# Side-chain swaps in a minibinder against a neutral zinc metallopeptidase

The target was a neutral zinc metallopeptidase from Alphaproteobacteria.

Target sequence: MTAPDLERFDALARAAYQRLPAAFRALCGNVVIHVAEEPEPEILREMGISDPLELSGLFEGVPFGEAEDAAPSHVHLYRRAILAEAAEEGIGLEELVTHVLVHEIGHHFGLSDEDMHAIEEAAE

Starting minibinder sequence: SEEQAEEDAGLNLAEAKAHFDDVMDNRIPEVERQLAEARAAYEEEGSEELRERIEELERELRELEERFMRLNQLVGERRKEAEAQ

Computed backbone of the complex, before any changes:
């Protein structure tokens, strides 16, 4: 497949979000999806990331149950990083975008790699 | 549930992907459908049985949503592990 330009990437991301289960999307309240080629340099500096290709997505908003009722949450998807990851892993672009969206949205629930590790330890 | 989370933690990449797809495409939508039907029935003629059914479905939906996110994390972790090998 030919790599989509930014406009086509935006459409793909919006379609992937709409295919998520309605109940899952409802957990997030209002969500605005933004696409860009790369994160702003300010964002990379704040996160301590030197290579923009290391950041595929970013969630900006307050956790569920706080003052977020007045403002939407924002999910950013970064085209260059996502395309690079998809090519490197041999994964379909739509599939990867879906996983990135679910990962970023999951911040409402506080799940992290540490939570998965704790679950794996409990399985002993 | 805790038992489900322990079972999921043992999945390899292919298994985690298959379960993720199943929860996303089949399990959550089916519970949503059942919930919509139960709520519609409750509006027409409310009963304790329907109220209890709705509550059960809501619990099931919450558990599926939590599992959905856990499976997504697991897929990401297993993908990283496979890439490093």
């Amino acid at each position: 497949m030919t790599a989509p330009d930014l406009e086509r990437f935006d459409a793909l991301a919006r379609a992937a979000y709409q295919r998520l289960p309605a109940a899952f999307r409802a957990l997030c309240g209002n969500v605005v999806i933004h696409v860009a080629e790369e994160p702003e340099p300010e964002i990379l500096r704040e996160m301590g990331i030197s290579d923009p290709l290391e950041l595929s997505g970013l969630f900006e908003g307050v956790p569920f149950g706080e003052a977020e009722d007045a403002a939407p949450s924002h999910v950013h998807l970064y085209r260059r990083a996502i395309l690079a990851e998809a090519a490197e892993e041999g994964i379909g672009l739509e599939e990867l975008v879906t996983h990135v969206l679910v990962h970023e949205i999951g911040h409402h629930f506080g799940l992290s790699d540490e939570d998965m590790h704790a679950i794996e330890e409990a399985a002993e | 549930s805790e038992e489900q989370a322990e079972e999921d933690a043992g999945l390899n990449l292919a298994e985690a992907k298959a379960h993720f797809d199943d929860v996303m495409d089949n399990r959550i939508p089916e519970v949503e459908r059942q919930l919509a039907e139960a709520r519609a029935a409750y509006e027409e003629e409310g009963s304790e049985e329907l109220r209890e059914r709705i509550e059960e479905l809501e619990r099931e939906l919450r558990e599926l949503e939590e599992r959905f996110m856990r499976l997504n994390q697991l897929v990401g972790e297993r993908r990283k592990e496979a890439e490093a090998q």

Every structure and binding outcome described here was predicted by computation, and nothing was measured.

## The contact with target H99 and the margins of binder helix 3

Step 1 tried F20W, which was annotated as strongly reducing predicted affinity. F20, on binder helix 2, had rested against target H99, but with tryptophan there the binder could not be placed with confidence. Both side chains are aromatic, so the likely problem was the size or shape of the double ring. The starting design was kept.

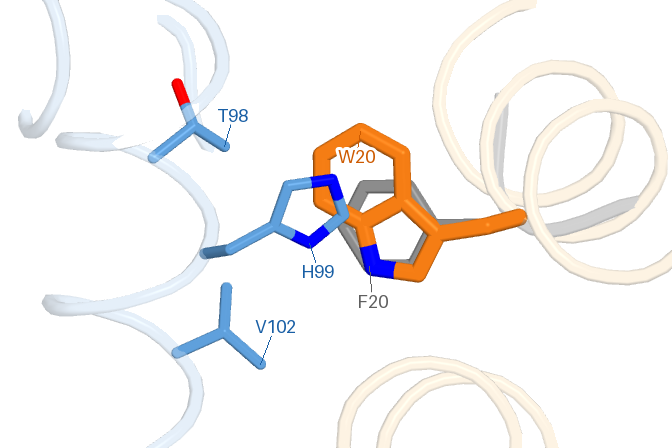
F20W laid onto the earlier pose, with the old side chain in gray, the new one in orange and target T98, H99 and V102 in blue. Throughout, dashed lines are the polar contacts of just the one model drawn; only those that persist from model to model count as bonds in the text.

In step 2, the E77K variant was predicted to perform better against the target than the best design so far. E77, on binder helix 3, had only grazed target E120, and the lysine made no lasting contact with the target. Removing a negative charge near another may have helped, though the contacts explained little. E77K was carried forward.

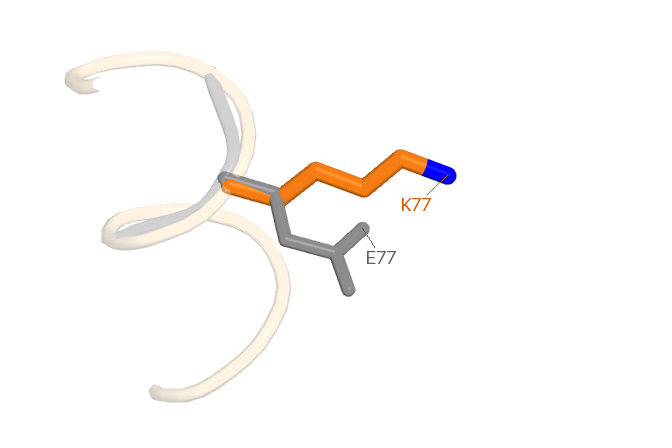
E77K, with the old binder laid onto the new pose and no target residue near enough to draw.

What E66Q did in step 3, basically, was leave predicted binding about as it was. E66, on binder helix 3, had no regular partner, and the similarly sized but uncharged glutamine merely brushed target L111 and M116. Such light contact apparently added little, and the swap was set aside.

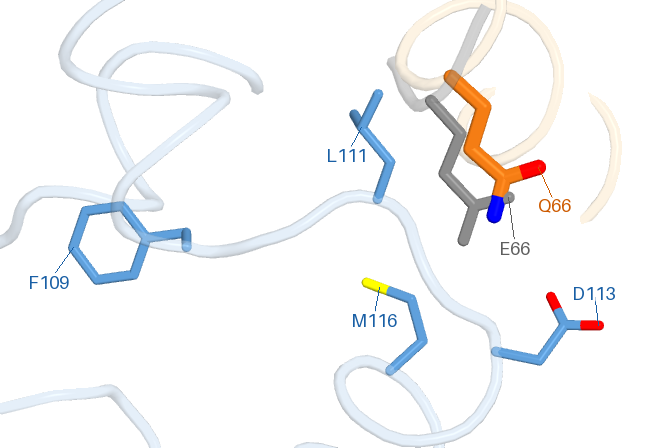
E66Q beside target F109, L111, D113 and M116.

For F20H, in step 4, the annotation was a large loss of predicted affinity. In the best design so far, binder F20 lay against target T98 and H99, whereas the histidine variant had no reliable placement. A smaller, more polar ring had now fared badly, as had a larger one, suggesting that this spot suited both the size and the nonpolar surface of phenylalanine. F20 stayed.

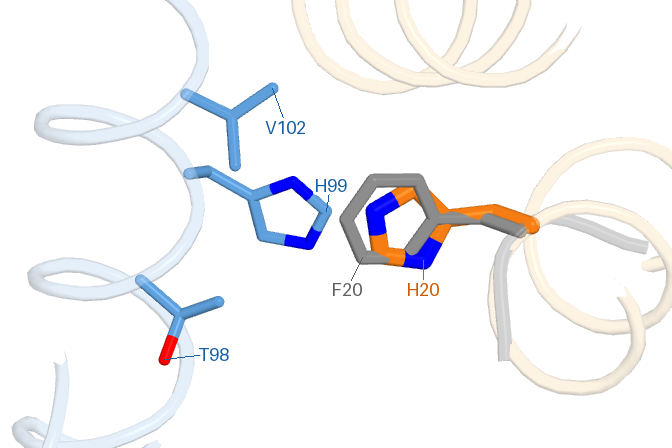
F20H laid onto the earlier pose, near target T98, H99 and V102.

The E83Y variant of step 5 was predicted to perform far worse than the best design so far. E83, near the end of binder helix 3, had sat close to the like charges of target E88 and E89. Tyrosine removed the binder's charge there, yet no convincing complex emerged. Its bulky ring may have cost more than any relief from repulsion, and the swap was dropped.

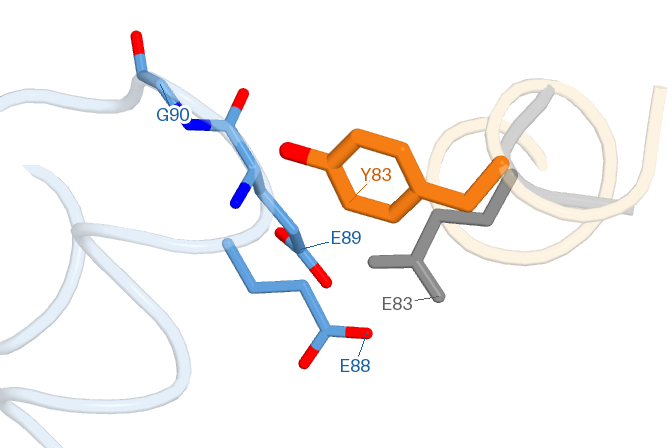
E83Y laid onto the earlier pose, near target E88, E89 and G90.

What R62K did in step 6 was leave modelled binding essentially unchanged. R62, on binder helix 3, had no stable contact with the target, and lysine only just reached target H117. Exchanging one positive side chain for another at the edge of an interface often matters little. R62 was retained.

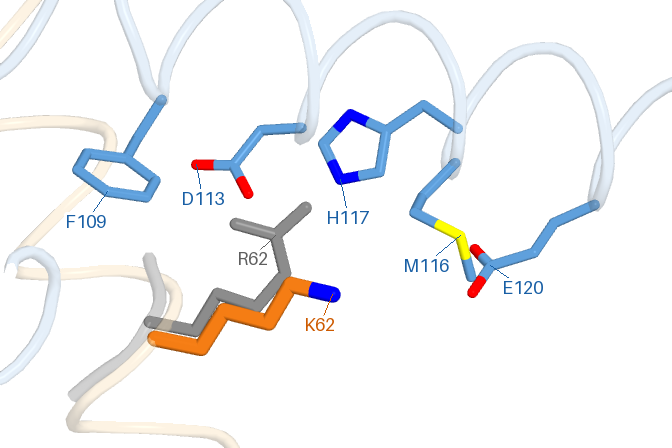
R62K beside target F109, D113, M116, H117 and E120.

## The patch around target F24 and the acidic pair E88 and E89

Step 7 combined E65F and F68W, a pair annotated as sharply lowering predicted affinity. On binder helix 3, E65 had touched target A23, while F68 had nestled against target P21, F24 and V102. The new F65 lay instead against target F24, I105, G106, F109 and L111, and W68 added target L20 to its existing partners.

The binder also shifted. Its I28, L61 and M69 picked up contacts with target F24, L27 and V102, respectively. Meanwhile, binder K17 lost its salt bridge to target E95, binder F20 left target H99, and binder E32 lost its hydrogen bond to the backbone of target A22. The added bulk probably pushed the binder off these anchors, showing how new local contacts can come at a cost elsewhere. Neither swap could be blamed alone, and neither was kept.

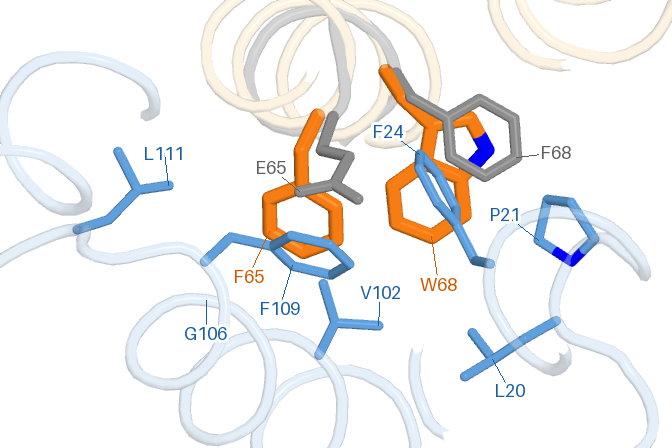
E65F and F68W, with the old binder laid onto the new pose, among target L20, P21, F24, V102, G106, F109 and L111.

What F68A and E83H did together in step 8 was greatly reduce predicted binding. Alanine removed the binder ring that had met target P21, F24 and V102, while histidine replaced the acid near target E88 and E89. The binder's position became uncertain. Lost hydrophobic contact was a plausible cause, but the two effects could not be separated, and both swaps were discarded.

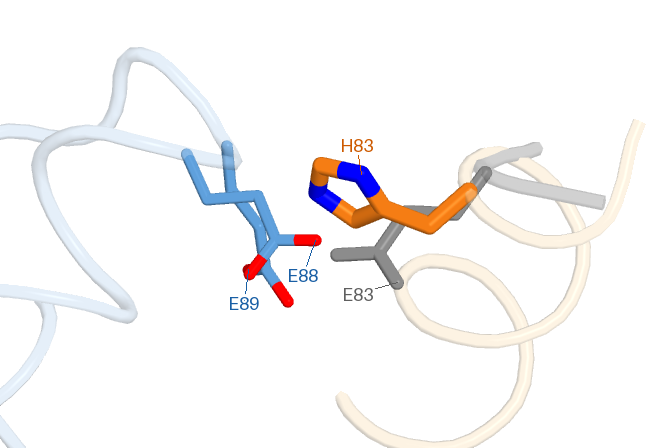
E83H laid onto the earlier pose, near target E88 and E89.

Step 9 tested F68S alone, and its annotation was a steep fall in computed affinity. With small, polar serine facing target P21, F24 and V102, no dependable complex was predicted. This pointed more directly to a need for binder F68 to cover that nonpolar patch, and the phenylalanine stayed.

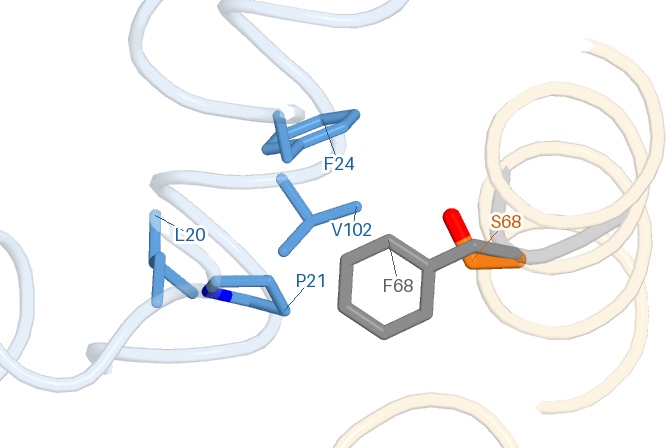
F68S laid onto the earlier pose, facing target L20, P21, F24 and V102.

Against the target, the E83A variant of step 10 was predicted to outperform the best design so far. Where glutamate had put a negative charge beside target E88 and E89, alanine touched them only lightly, and binder R79 gained a salt bridge to target E85. Taken with E83Y, this suggested that removing the charge helped provided the replacement was small. E83A was carried forward alongside E77K.

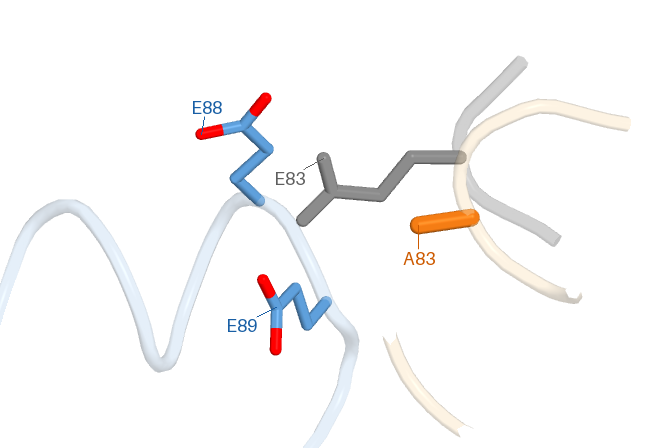
E83A beside target E88 and E89.

What E65D did in step 11, basically, was cut predicted binding severely. Binder E65 had leaned on target A23, and the aspartate variant could not be positioned reliably. Aspartate keeps the charge but is one methylene shorter, so the reach and nonpolar stem of glutamate may have been what counted. The swap was rejected.

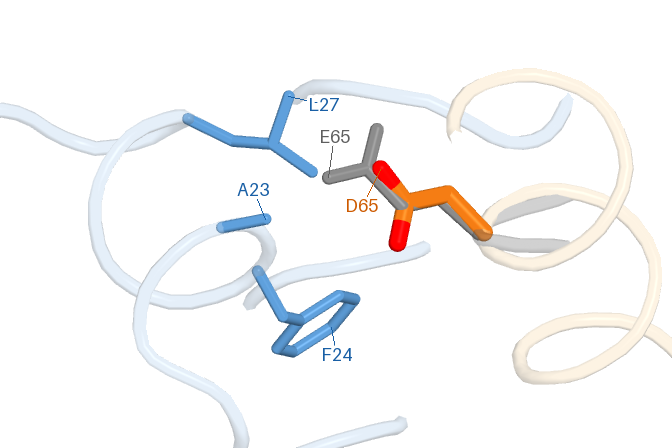
E65D laid onto the earlier pose, near target A23, F24 and L27.

F68L, in step 12, was annotated as heavily reducing predicted affinity. Leucine kept a hydrophobic group at the position that had faced target P21, F24 and V102, but gave no trustworthy arrangement of the two proteins. Hydrophobicity alone thus seemed insufficient without the broad, flat ring of phenylalanine. Binder F68 remained.

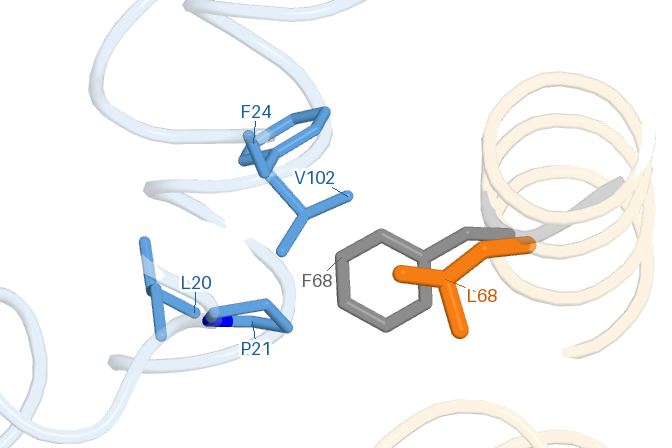
F68L laid onto the earlier pose, facing target L20, P21, F24 and V102.

## Binder helix 2 against target P21 and E95

In step 13, the M24A variant performed far worse in the predictions than the best design so far. M24, on binder helix 2, had reached P21 in a target loop, and trimming it to alanine left the complex poorly defined. The long, flexible methionine probably filled space that a methyl group could not, so it was kept.

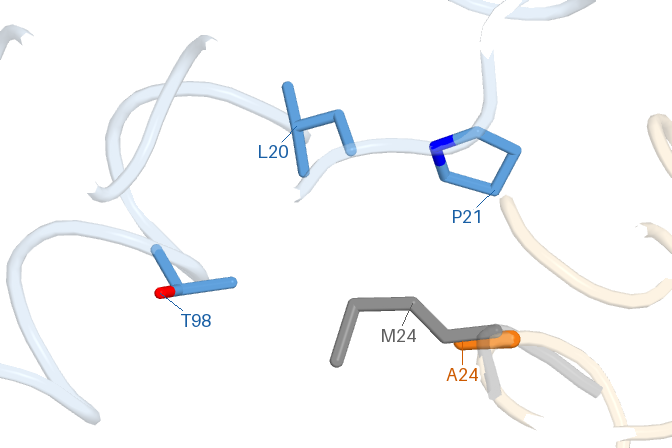
M24A laid onto the earlier pose, near target L20, P21 and T98.

What K17Y did in step 14 was weaken expected binding by a wide margin. K17, on binder helix 2, had formed a salt bridge with target E95, and the tyrosine variant found no clear position. A neutral ring cannot replace that charge pairing, although its bulk could also have hurt. K17 stayed.

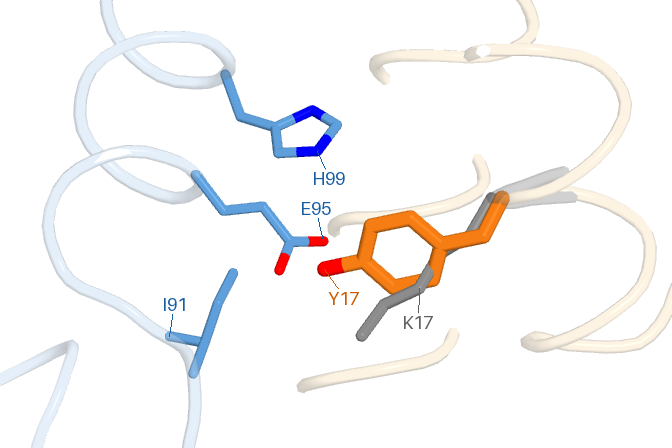
K17Y laid onto the earlier pose, near target I91, E95 and H99.

Step 15 paired M24V with F68I, and the annotation was a large drop in modelled affinity. Binder M24 and F68 had both met target P21, with F68 also covering target F24 and V102. The variant had no credible placement. Valine and isoleucine have less reach and branch close to the backbone, which may have spoiled the fit, but their separate effects were unknown. Neither was adopted.

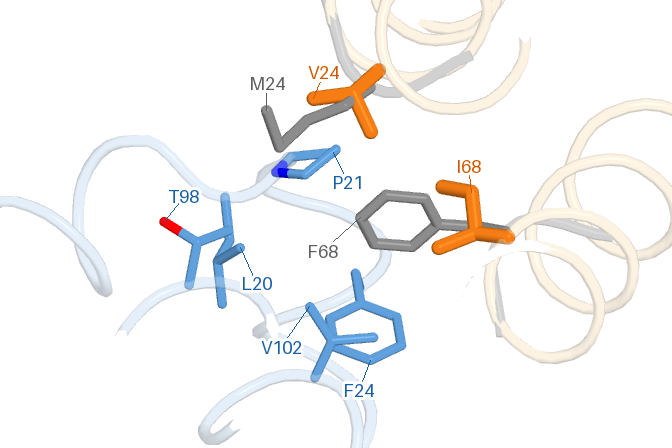
M24V and F68I laid onto the earlier pose, among target L20, P21, F24, T98 and V102.

## Along the contact face of binder helix 3

The variant carrying M69L and R79I, in step 16, was predicted to perform far worse than the best design so far. Binder M69 had sat against target F24 and G106. Binder R79 had formed salt bridges with target E85 and E89 and also touched target I91. The variant took up a different pose, in which L69 had no consistent partner and I79 met target L58 and E60. Losing the charge pairs, the reach of methionine or both may have dislodged it. Both swaps were dropped.

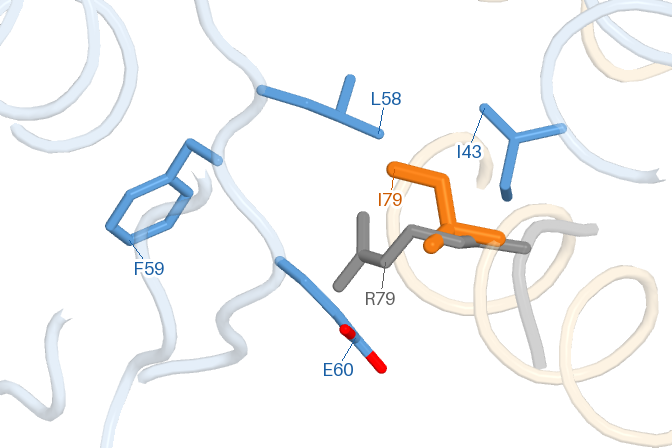
R79I, with the old binder laid onto the new pose, near target I43, L58, F59 and E60.

What E65L and E66Q did in step 17, basically, was boost predicted binding. Binder L65 kept the contact with target A23 and added target F24, while Q66 settled against target L111, where E66 had lacked a steady partner. Leucine plausibly suited this nonpolar surface better than an acid. E66Q alone had been neutral in an earlier design, hinting that leucine mattered, but E65L was never tested separately. Both swaps were carried forward.

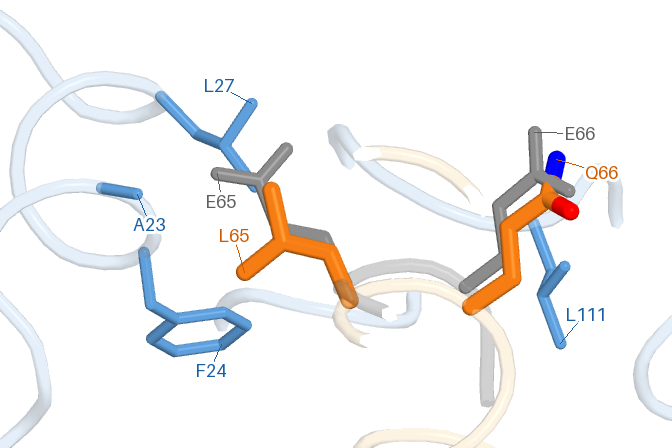
E65L and E66Q beside target A23, F24, L27 and L111.

Q66Y, in step 18, was annotated as roughly neutral for predicted affinity. Binder Q66 had contacted target L111, and tyrosine lay against target M116 instead. One peripheral contact seemed to be traded for another of similar worth, and Q66 was retained.

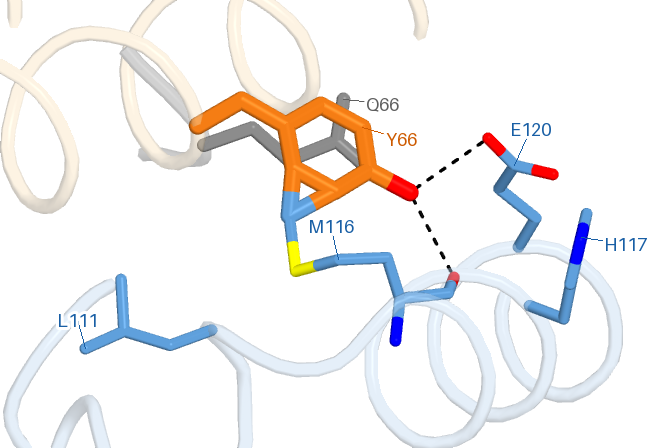
Q66Y beside target L111, M116, H117 and E120.

## The interface as a whole

The best design overall came from step 17 and carried E65L, E66Q, E77K and E83A. It ranked far above the start in the predictions, and its interface was modelled with confidence.

Its sequence: SEEQAEEDAGLNLAEAKAHFDDVMDNRIPEVERQLAEARAAYEEEGSEELRERIEELERELRELLQRFMRLNQLVGKRRKEAAAQ

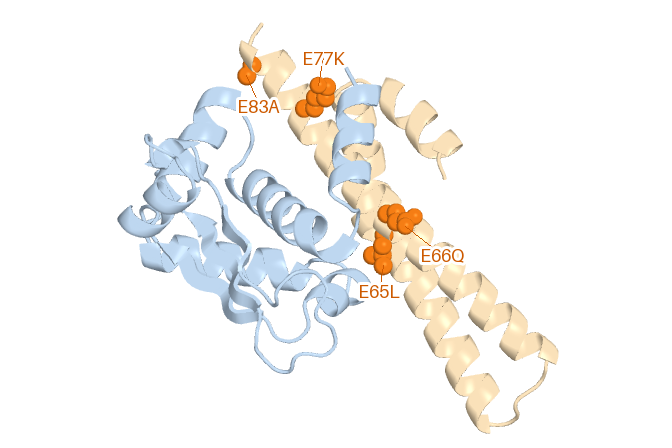
The whole final complex, with the target in pale blue, the binder in pale orange and side chains that differ from the start as orange spheres.

The predictions favored a binder with a closely fitted hydrophobic center: F20 against target T98 and H99, M24 against target L20, P21 and T98, and F68 against target P21, F24 and V102. Beside these, they favored leucine at binder position 65, against target A23 and F24, in combination with glutamine or tyrosine at 66. Binder M69 extended this surface across target F24, G106, G110 and L111.

Toward the target's acidic residues, the favored design presented positive or small neutral side chains. Binder K17 paired with target E95, binder R79 and K80 paired with target E85 and E89, and binder A83 sat against target E89. Hydrogen bonds ran from binder E32 to the backbone of target A22 and A23, and from binder N72 to target H99, though neither binder position was varied.

The predictions tolerated the swaps tried at binder positions 62 and 66 and preferred lysine to glutamate at 77. They argued against replacing F20 or F68, shortening the side chains at 24 or 65, giving up the salt bridges, or placing an acid or a bulky ring at 83.